Interviewer: The target is a cytoplasmic protein from Enterobacteriaceae: MIMNFLKAYNDFKESLNGTDSYVVLERNMTLLINEDQRNAAIYFTIRRFAHTYVLLYADQAVTTEFADDVKYEMQQYLNITLQVVNNEYSPERSWVALNKIIIDYEHSKKIF

The starting nanobody, numbered sequentially along its chain, is: QLQLVESGGGLVQAGGSMRLSCAASGTIFANAMGWHRQAPGKQRELVARIFGEYTVYDDSVKGRFTISRDNTKNTVYLQMNSLKVEDTAVYYCAALTYNPGSPGTYKTYWGQGTQVTVSS

Predicted starting complex, target first:
Amino acid sequence: MIMNFLKAYNDFKESLNGTDSYVVLERNMTLLINEDQRNAAIYFTIRRFAHTYVLLYADQAVTTEFADDVKYEMQQYLNITLQVVNNEYSPERSWVALNKIIIDYEHSKKIF
Amino acid sequence: QLQLVESGGGLVQAGGSMRLSCAASGTIFANAMGWHRQAPGKQRELVARIFGEYTVYDDSVKGRFTISRDNTKNTVYLQMNSLKVEDTAVYYCAALTYNPGSPGTYKTYWGQGTQVTVSS
């Protein structure tokens, strides 16, 4: 199967806020690690975030507000990644983008 | 495969404390481990879950219950304080596992359950 980031981006953006959306994102990031290896570190990072959310919240009723907040934060990481992919960032710019994603995740008070 | 055995349940008066244990037949380090409960006539509901440094609690138990684990003993604990009659349920240990060879594939293993009864 061939996957590009724009398809994975739109699939998540248009999906519902439940953990199934993060399982799909995880699978799509796994395909992208193999299909777009120059951006593998960012895809691996997003996959780890999606994986953590599933492990913590699978089979759990969360508030709509919480689920929307988590999706919004993940969407911001995907927006940054879209810029990296669409503009074909240099390794240095990609590294800066990855660090921003990781730091934003580490400081999030809505995730986990 | 992974087998989970709960212990520590029983009868306790409201306001009391109880500690549940869950012994796993294999390593639990990479799994999300948790406790669910099922009151008569109700759906099984998450009480607490632990994965790595992260813990999640149902709002009804926050501040009263503490989940913890001992990875060297492959054991997960639920310390339950300030128990209420509403906490009466069968408590199940659960492991949410992930197959690294098949990303996005998850499986939940369940224990047999231990009864917790809180009397007023």

Designer: All structures and binding outcomes here are predictions, with no experimental measurements behind them.

Interviewer: Is the nanobody's L96I variant predicted to be a poorer binder than the starting design?

Designer: No, a better one, so L96I is carried forward. This CDR3 residue rests against target L55 as either leucine or isoleucine. Elsewhere, binder F51 gains contacts with target R48, H51 and L56, while CDR3 loses some contact with target E26, R27 and T30. Branching closer to the backbone may shift how the nanobody sits.

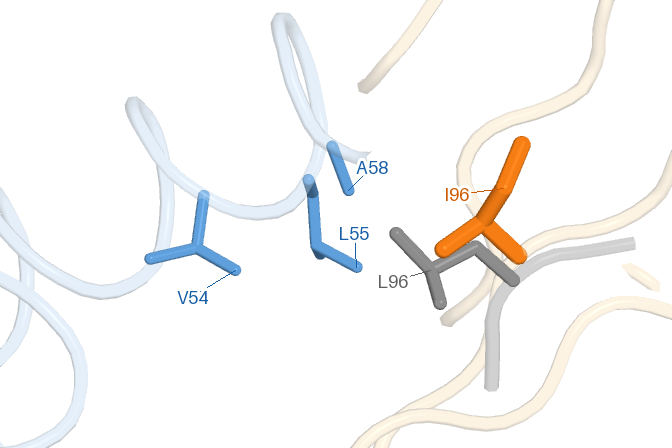
L96I beside target V54, L55 and A58, with the old side chain gray, the new one orange and target residues blue. The close-ups each come from a single predicted structure, whose polar contacts are dashed; the text counts only contacts that most of the models share.

Interviewer: If we introduce R49I/Y98K, should we expect the binder to improve?

Designer: No, expect a steep decline, with no reliable bound structure. In CDR2, R49 had hydrogen-bonded to the backbone of target L55, L56 and A58, which an isoleucine side chain cannot do. In CDR3, Y98 had laid its ring against target H51. Either loss could be responsible.

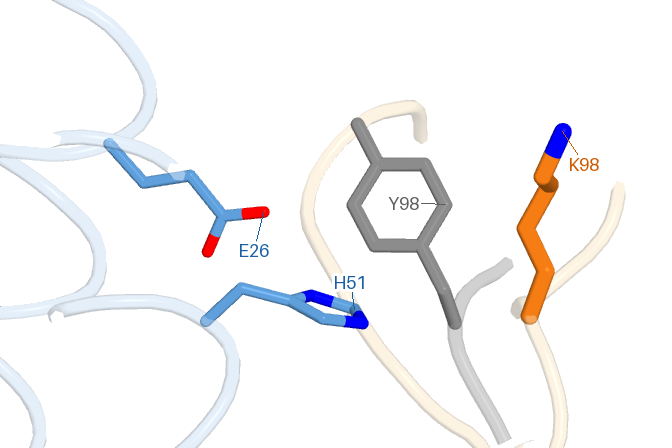
Y98K near target E26 and H51, with the variant overlaid on the earlier pose.

Interviewer: Does A32K/R49V weaken or strengthen the modelled association?

Designer: It weakens it greatly, and the nanobody cannot be placed with confidence. Small A32 in CDR1 had touched target L55, where a long, charged lysine may not fit. Valine also removes the hydrogen-bonding group of binder R49, so the effects cannot be separated.

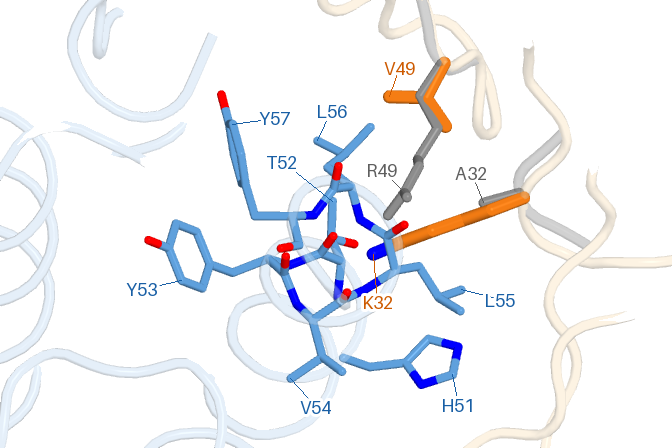
R49V and A32K overlaid on the earlier pose, beside target residues H51 through Y57.

Interviewer: Can Y54F/T108Y out-bind the best design so far?

Designer: No, it is predicted to tie, and is not kept. Phenylalanine at CDR2 position 54 retains contacts with target T52, L56 and F112 and adds target Y105, suggesting the hydroxyl is dispensable. In CDR3, Y108 hydrogen-bonds to target D59, which threonine only grazed, yet the pair brings no net benefit.

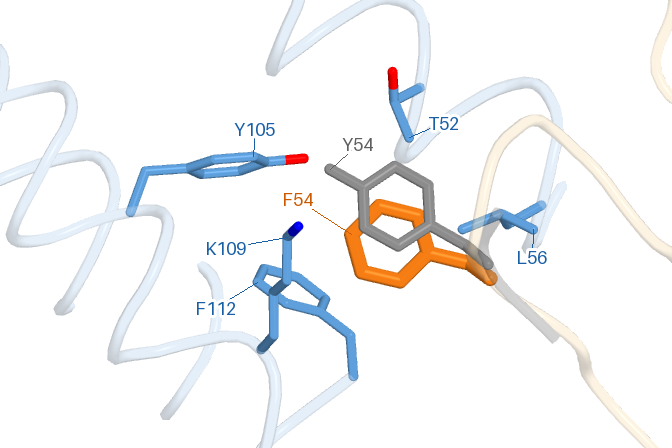
Y54F among target T52, L56, Y105, K109 and F112.

Interviewer: Quick question: does Y106T/T108Y improve predicted binding?

Designer: No, it is far worse, with no dependable bound arrangement. Y106 in CDR3 had covered target V23, V54 and L55 and hydrogen-bonded to target E26 and H51. Threonine is probably too short to span that patch. Since T108Y was tolerated alongside Y54F, Y106T is the likelier cause.

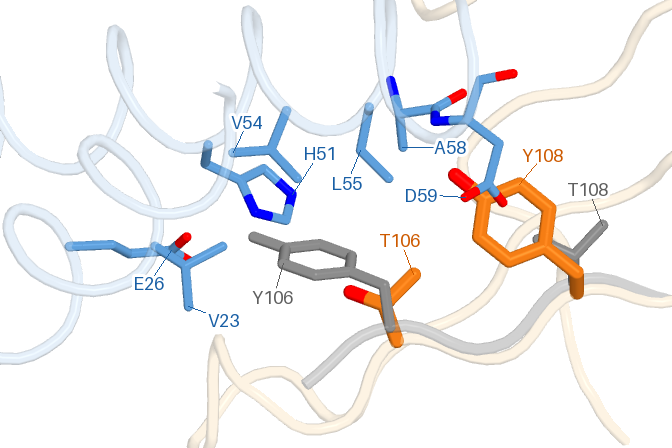
Y106T and T108Y overlaid on the earlier pose, near target V23, E26, H51, V54, L55 and D59.

Interviewer: Is S102P a poorer binder than the best design so far?

Designer: No, it is predicted to be a far better one, and it stays. Neither residue at this CDR3 position touches the target consistently. However, binder Y98 gains a hydrogen bond to target E26, and the binder's G104 backbone gains one to target R27, while binder F51 leaves target H51. Proline restricts the backbone and may hold the loop in a shape suited to binding.

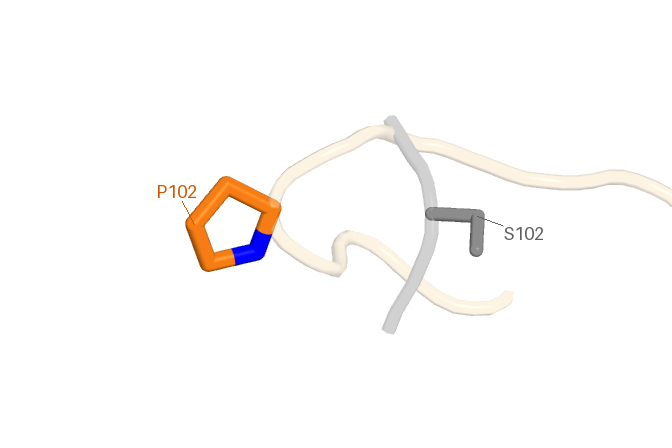
S102P with the old binder overlaid on the new pose and no target residue close enough to draw.

Interviewer: Should we expect an improvement from Y54V/Y98H?

Designer: No, expect a large decline, and no trustworthy complex. Valine has less reach toward target T52, L56 and F112, which binder Y54 had touched. Histidine may not reproduce binder Y98's hydrogen bond to target E26 and its packing against target H51. Either or both could matter.

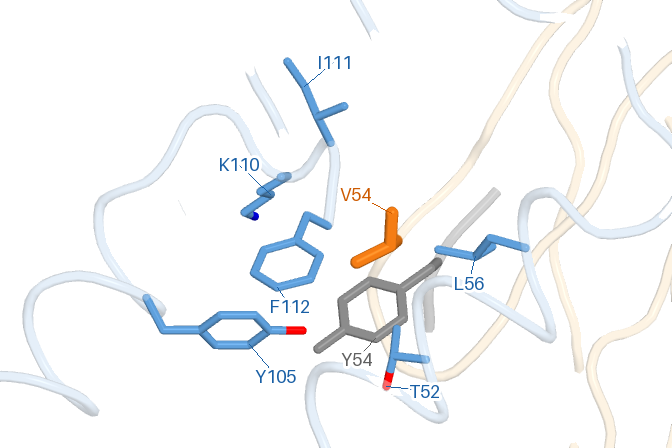
Y54V near target T52, L56, I111 and F112.

Interviewer: Does A32M/Y106M weaken or strengthen the association?

Designer: It sharply weakens the predicted association, leaving the binding mode uncertain. Methionine may crowd target L55 where binder A32 had fitted. At binder position 106 it remains hydrophobic, but lacks the ring that lay on target V23, V54 and L55 and the hydroxyl for bonding to target H51.

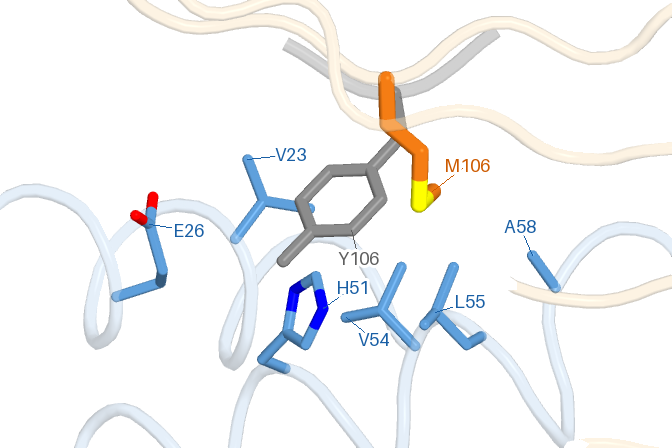
Y106M overlaid on the earlier pose, near target V23, E26, H51, V54 and L55.

Interviewer: Can G52E/G104S out-bind the best design so far?

Designer: Yes, by prediction it can, and both mutations are kept. In CDR2, G52 had no lasting contact, whereas glutamate forms a salt bridge with target R48. In CDR3, S104 keeps glycine's backbone hydrogen bond to target R27 and adds side-chain bonds to target E26 and R27. Binder N31 also meets target L55. Both new side chains find polar partners, so neither gets sole credit.

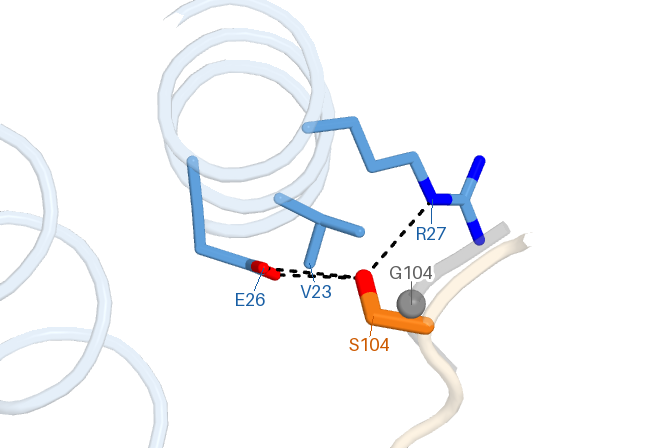
G104S beside target V23, E26 and R27.

Interviewer: Does Y98Q/Y106L make the nanobody bind better?

Designer: No, modelled binding is much worse. Binder Q98 hydrogen-bonds to target E26 and H51 but loses the ring's packing. Binder L106 touches only target V54, giving up V23, L55 and the bonds to E26 and H51. Binder P103 and S104 lose contacts too, suggesting that the tyrosines help seat the whole loop.

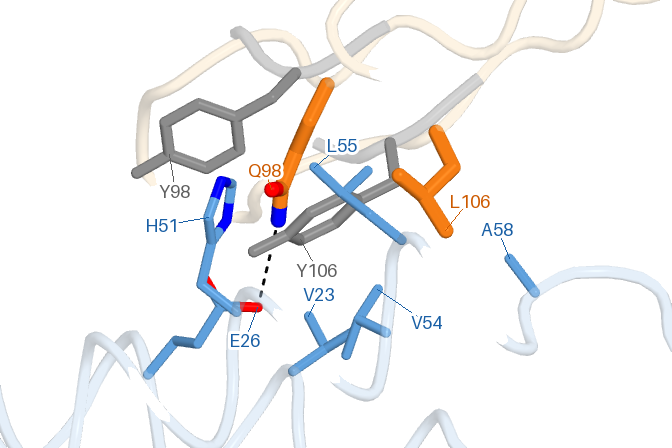
Y106L and Y98Q near target V23, E26, H51, V54 and L55.

Interviewer: Is N31E/Y54L predicted to be a poorer binder?

Designer: No, a better one, and it becomes the best design so far. In CDR1, E31 touches target L55 as asparagine did. Binder L54 keeps target L56 and trades T52 and F112 for I111, a plausible hydrophobic match. Binder S104 and Y106 lose hydrogen bonds to target R27 and E26 respectively, so the contacts do not clearly explain the gain.

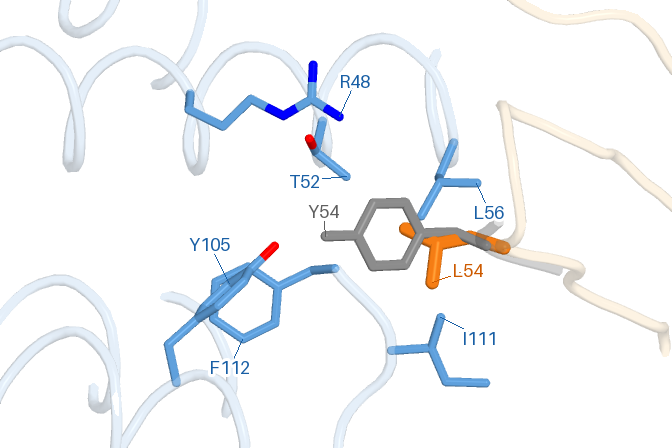
Y54L among target T52, L56, I111 and F112.

Interviewer: If we introduce V56K/T105Y, should the binder improve?

Designer: No, expect a decline. V56 in CDR2 lies against target L56 and Y57, while lysine keeps only Y57. CDR3 position 105 merely brushes target R27 either way. Binder W110 gains target D59, but binder L54 and P103 lose target I111 and R27 respectively. A charge on this hydrophobic patch may be the cost.

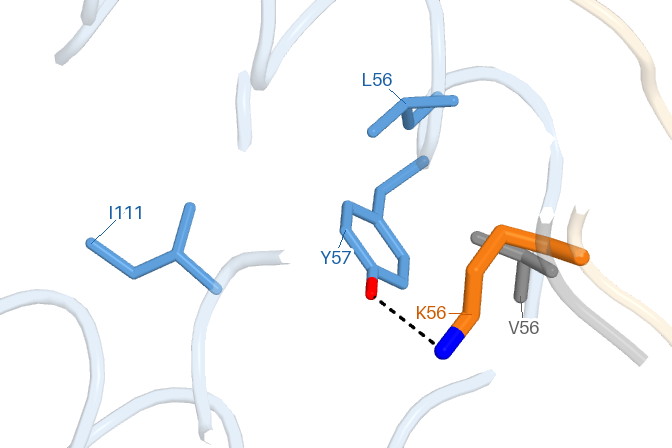
V56K beside target L56, Y57 and I111.

Interviewer: Does E31Y weaken or strengthen the computed association?

Designer: It weakens it greatly. Glutamate had leaned on target L55, but tyrosine finds no stable partner. Although some contacts appear elsewhere, binder I96 loses target L55, binder L54 loses target I111, and binder R49 loses its bond to target A58. The bulky ring may unsettle the central interface.

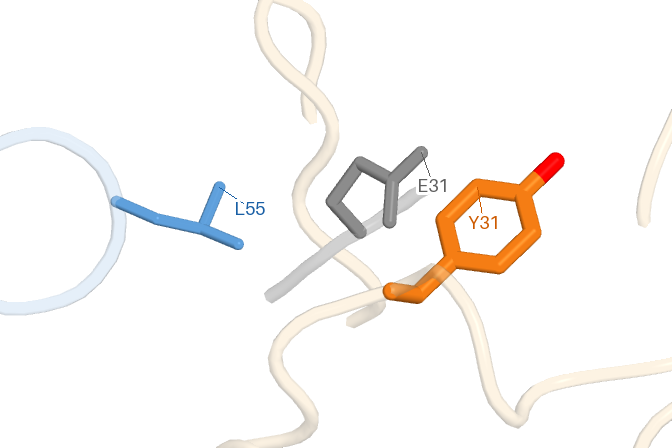
E31Y near target L55.

Interviewer: Can Y98F/T108K out-bind the best design so far?

Designer: No, it is predicted to fall far short. Binder F98 still lies against target E26 and H51, but lacks the hydroxyl that bonded to E26. Binder K108 replaces threonine's hydrogen bond to target D59 with a salt bridge. That looks favorable, but either mutation could contribute to the decline.

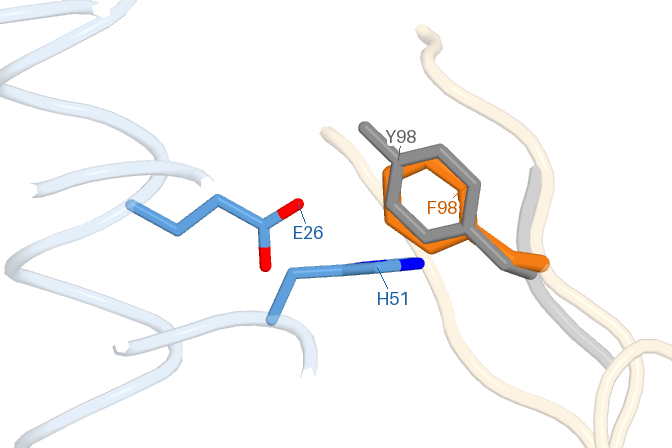
Y98F beside target E26 and H51.

Interviewer: Quick question: does P103D/T105S improve binding?

Designer: No, predicted binding stays about the same, and the pair is not adopted. P103 in CDR3 rests on target R27, while aspartate only skims it despite the opposite charge. Binder position 105 remains at the margin of that arginine. These positions seem tolerant, even with small contact shifts elsewhere.

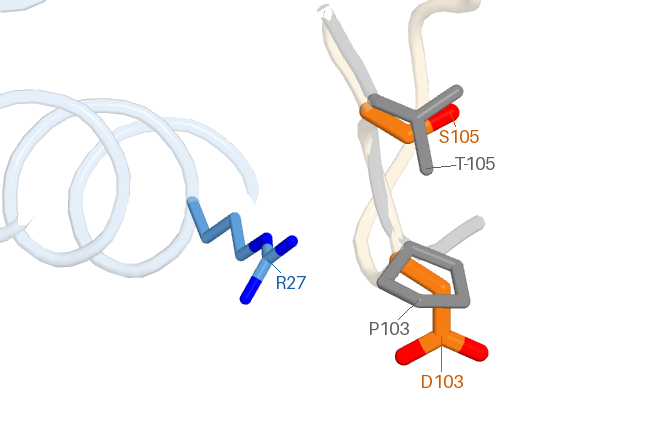
P103D and T105S near target R27.

Interviewer: Is A32I a poorer binder than the best design so far?

Designer: Yes, it is predicted to be far poorer, with no convincing placement on the target. Alanine's methyl group sits against target L55, and there is probably no room for a larger side chain. That also fits the declines of the variants containing A32K and A32M.

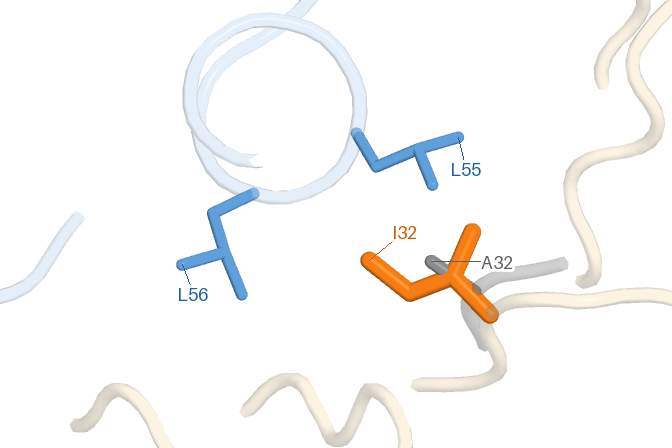
A32I beside target L55 and L56.

Interviewer: With Y98S, should we expect improvement?

Designer: No, expect a decline. Serine hardly reaches target H51 and loses tyrosine's packing and hydrogen bond with target E26. Binder S104 also loses its backbone bond to target R27. New contacts, from binder E31 to target H51 and binder P102 to target T30 and L31, may partly compensate.

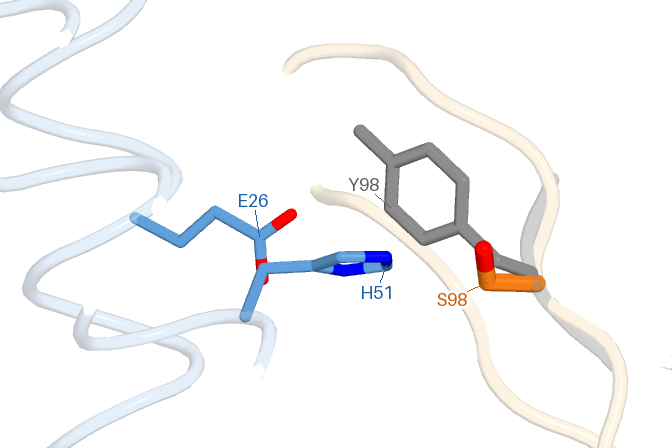
Y98S near target E26 and H51.

Interviewer: Does R49E weaken or strengthen the predicted association?

Designer: It weakens it severely, and no credible complex emerges. Arginine donates hydrogen bonds to the backbone of target L55, L56 and A58, where a helix ends. Such exposed carbonyl oxygens suit a positive donor, whereas glutamate cannot supply those bonds and is probably repelled.

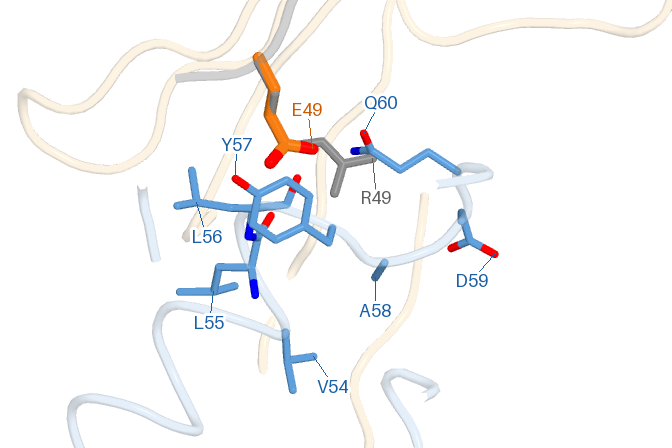
R49E overlaid on the earlier pose, beside target residues V54 through Q60.

Interviewer: Can R49L/F51T out-bind the best design so far?

Designer: No, its computed binding falls far short. Leucine still touches target L56 but makes none of arginine's backbone bonds. In CDR2, F51 had covered target R48, T52 and L55, while threonine only grazes L55. The salt bridge to target R48 passes from binder E52 to E53, which apparently cannot offset the losses.

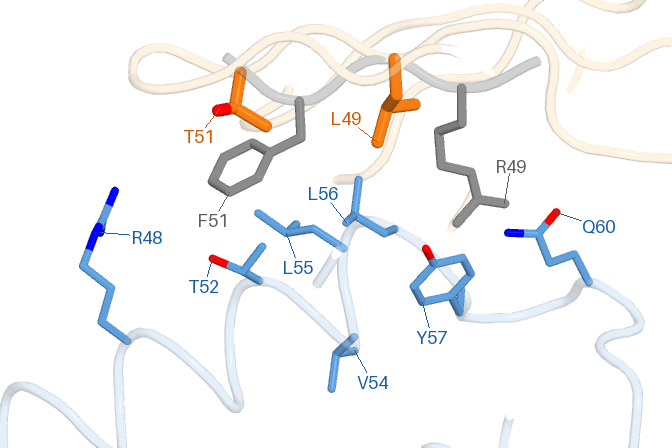
R49L and F51T near target R48, T52, L55, L56 and Q60.

Interviewer: Which design ranks best overall?

Designer: The one carrying N31E/G52E/Y54L/L96I/S102P/G104S. It is predicted to bind far better than the start, and its interface is modelled with confidence. Its sequence is: QLQLVESGGGLVQAGGSMRLSCAASGTIFAEAMGWHRQAPGKQRELVARIFEELTVYDDSVKGRFTISRDNTKNTVYLQMNSLKVEDTAVYYCAAITYNPGPPSTYKTYWGQGTQVTVSS

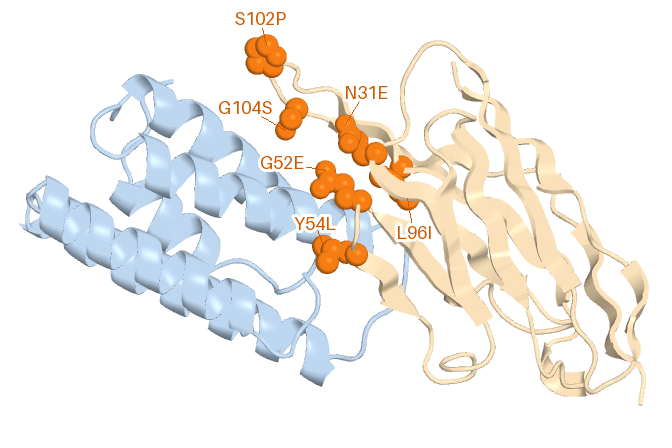
The whole final complex, with the target pale blue, the binder pale orange and side chains that differ from the start as orange spheres.

Interviewer: What does this target want from a binder?

Designer: The predictions favor a close hydrophobic fit around target L55 and L56, supplied by a small alanine at binder position 32, isoleucine at 96, phenylalanine at 51 and nonpolar side chains at 54 and 56. They favor arginine at binder position 49 to bond with the backbone at the target's helix end, and tyrosines at 98 and 106 to combine ring packing with hydrogen bonds to target E26 and H51.

Around that core, they favor proline at binder position 102, probably for loop shape. Binder E52 and S104, facing target R48 and E26 respectively, are favored as a pair, as are binder E31 and L54.

They argue against bulk at binder position 32, tyrosine at 31, a negative charge at 49 and shrinking 98 to serine. On the evidence of paired mutations only, they also discourage replacing binder F51 or Y106, or putting lysine at 56.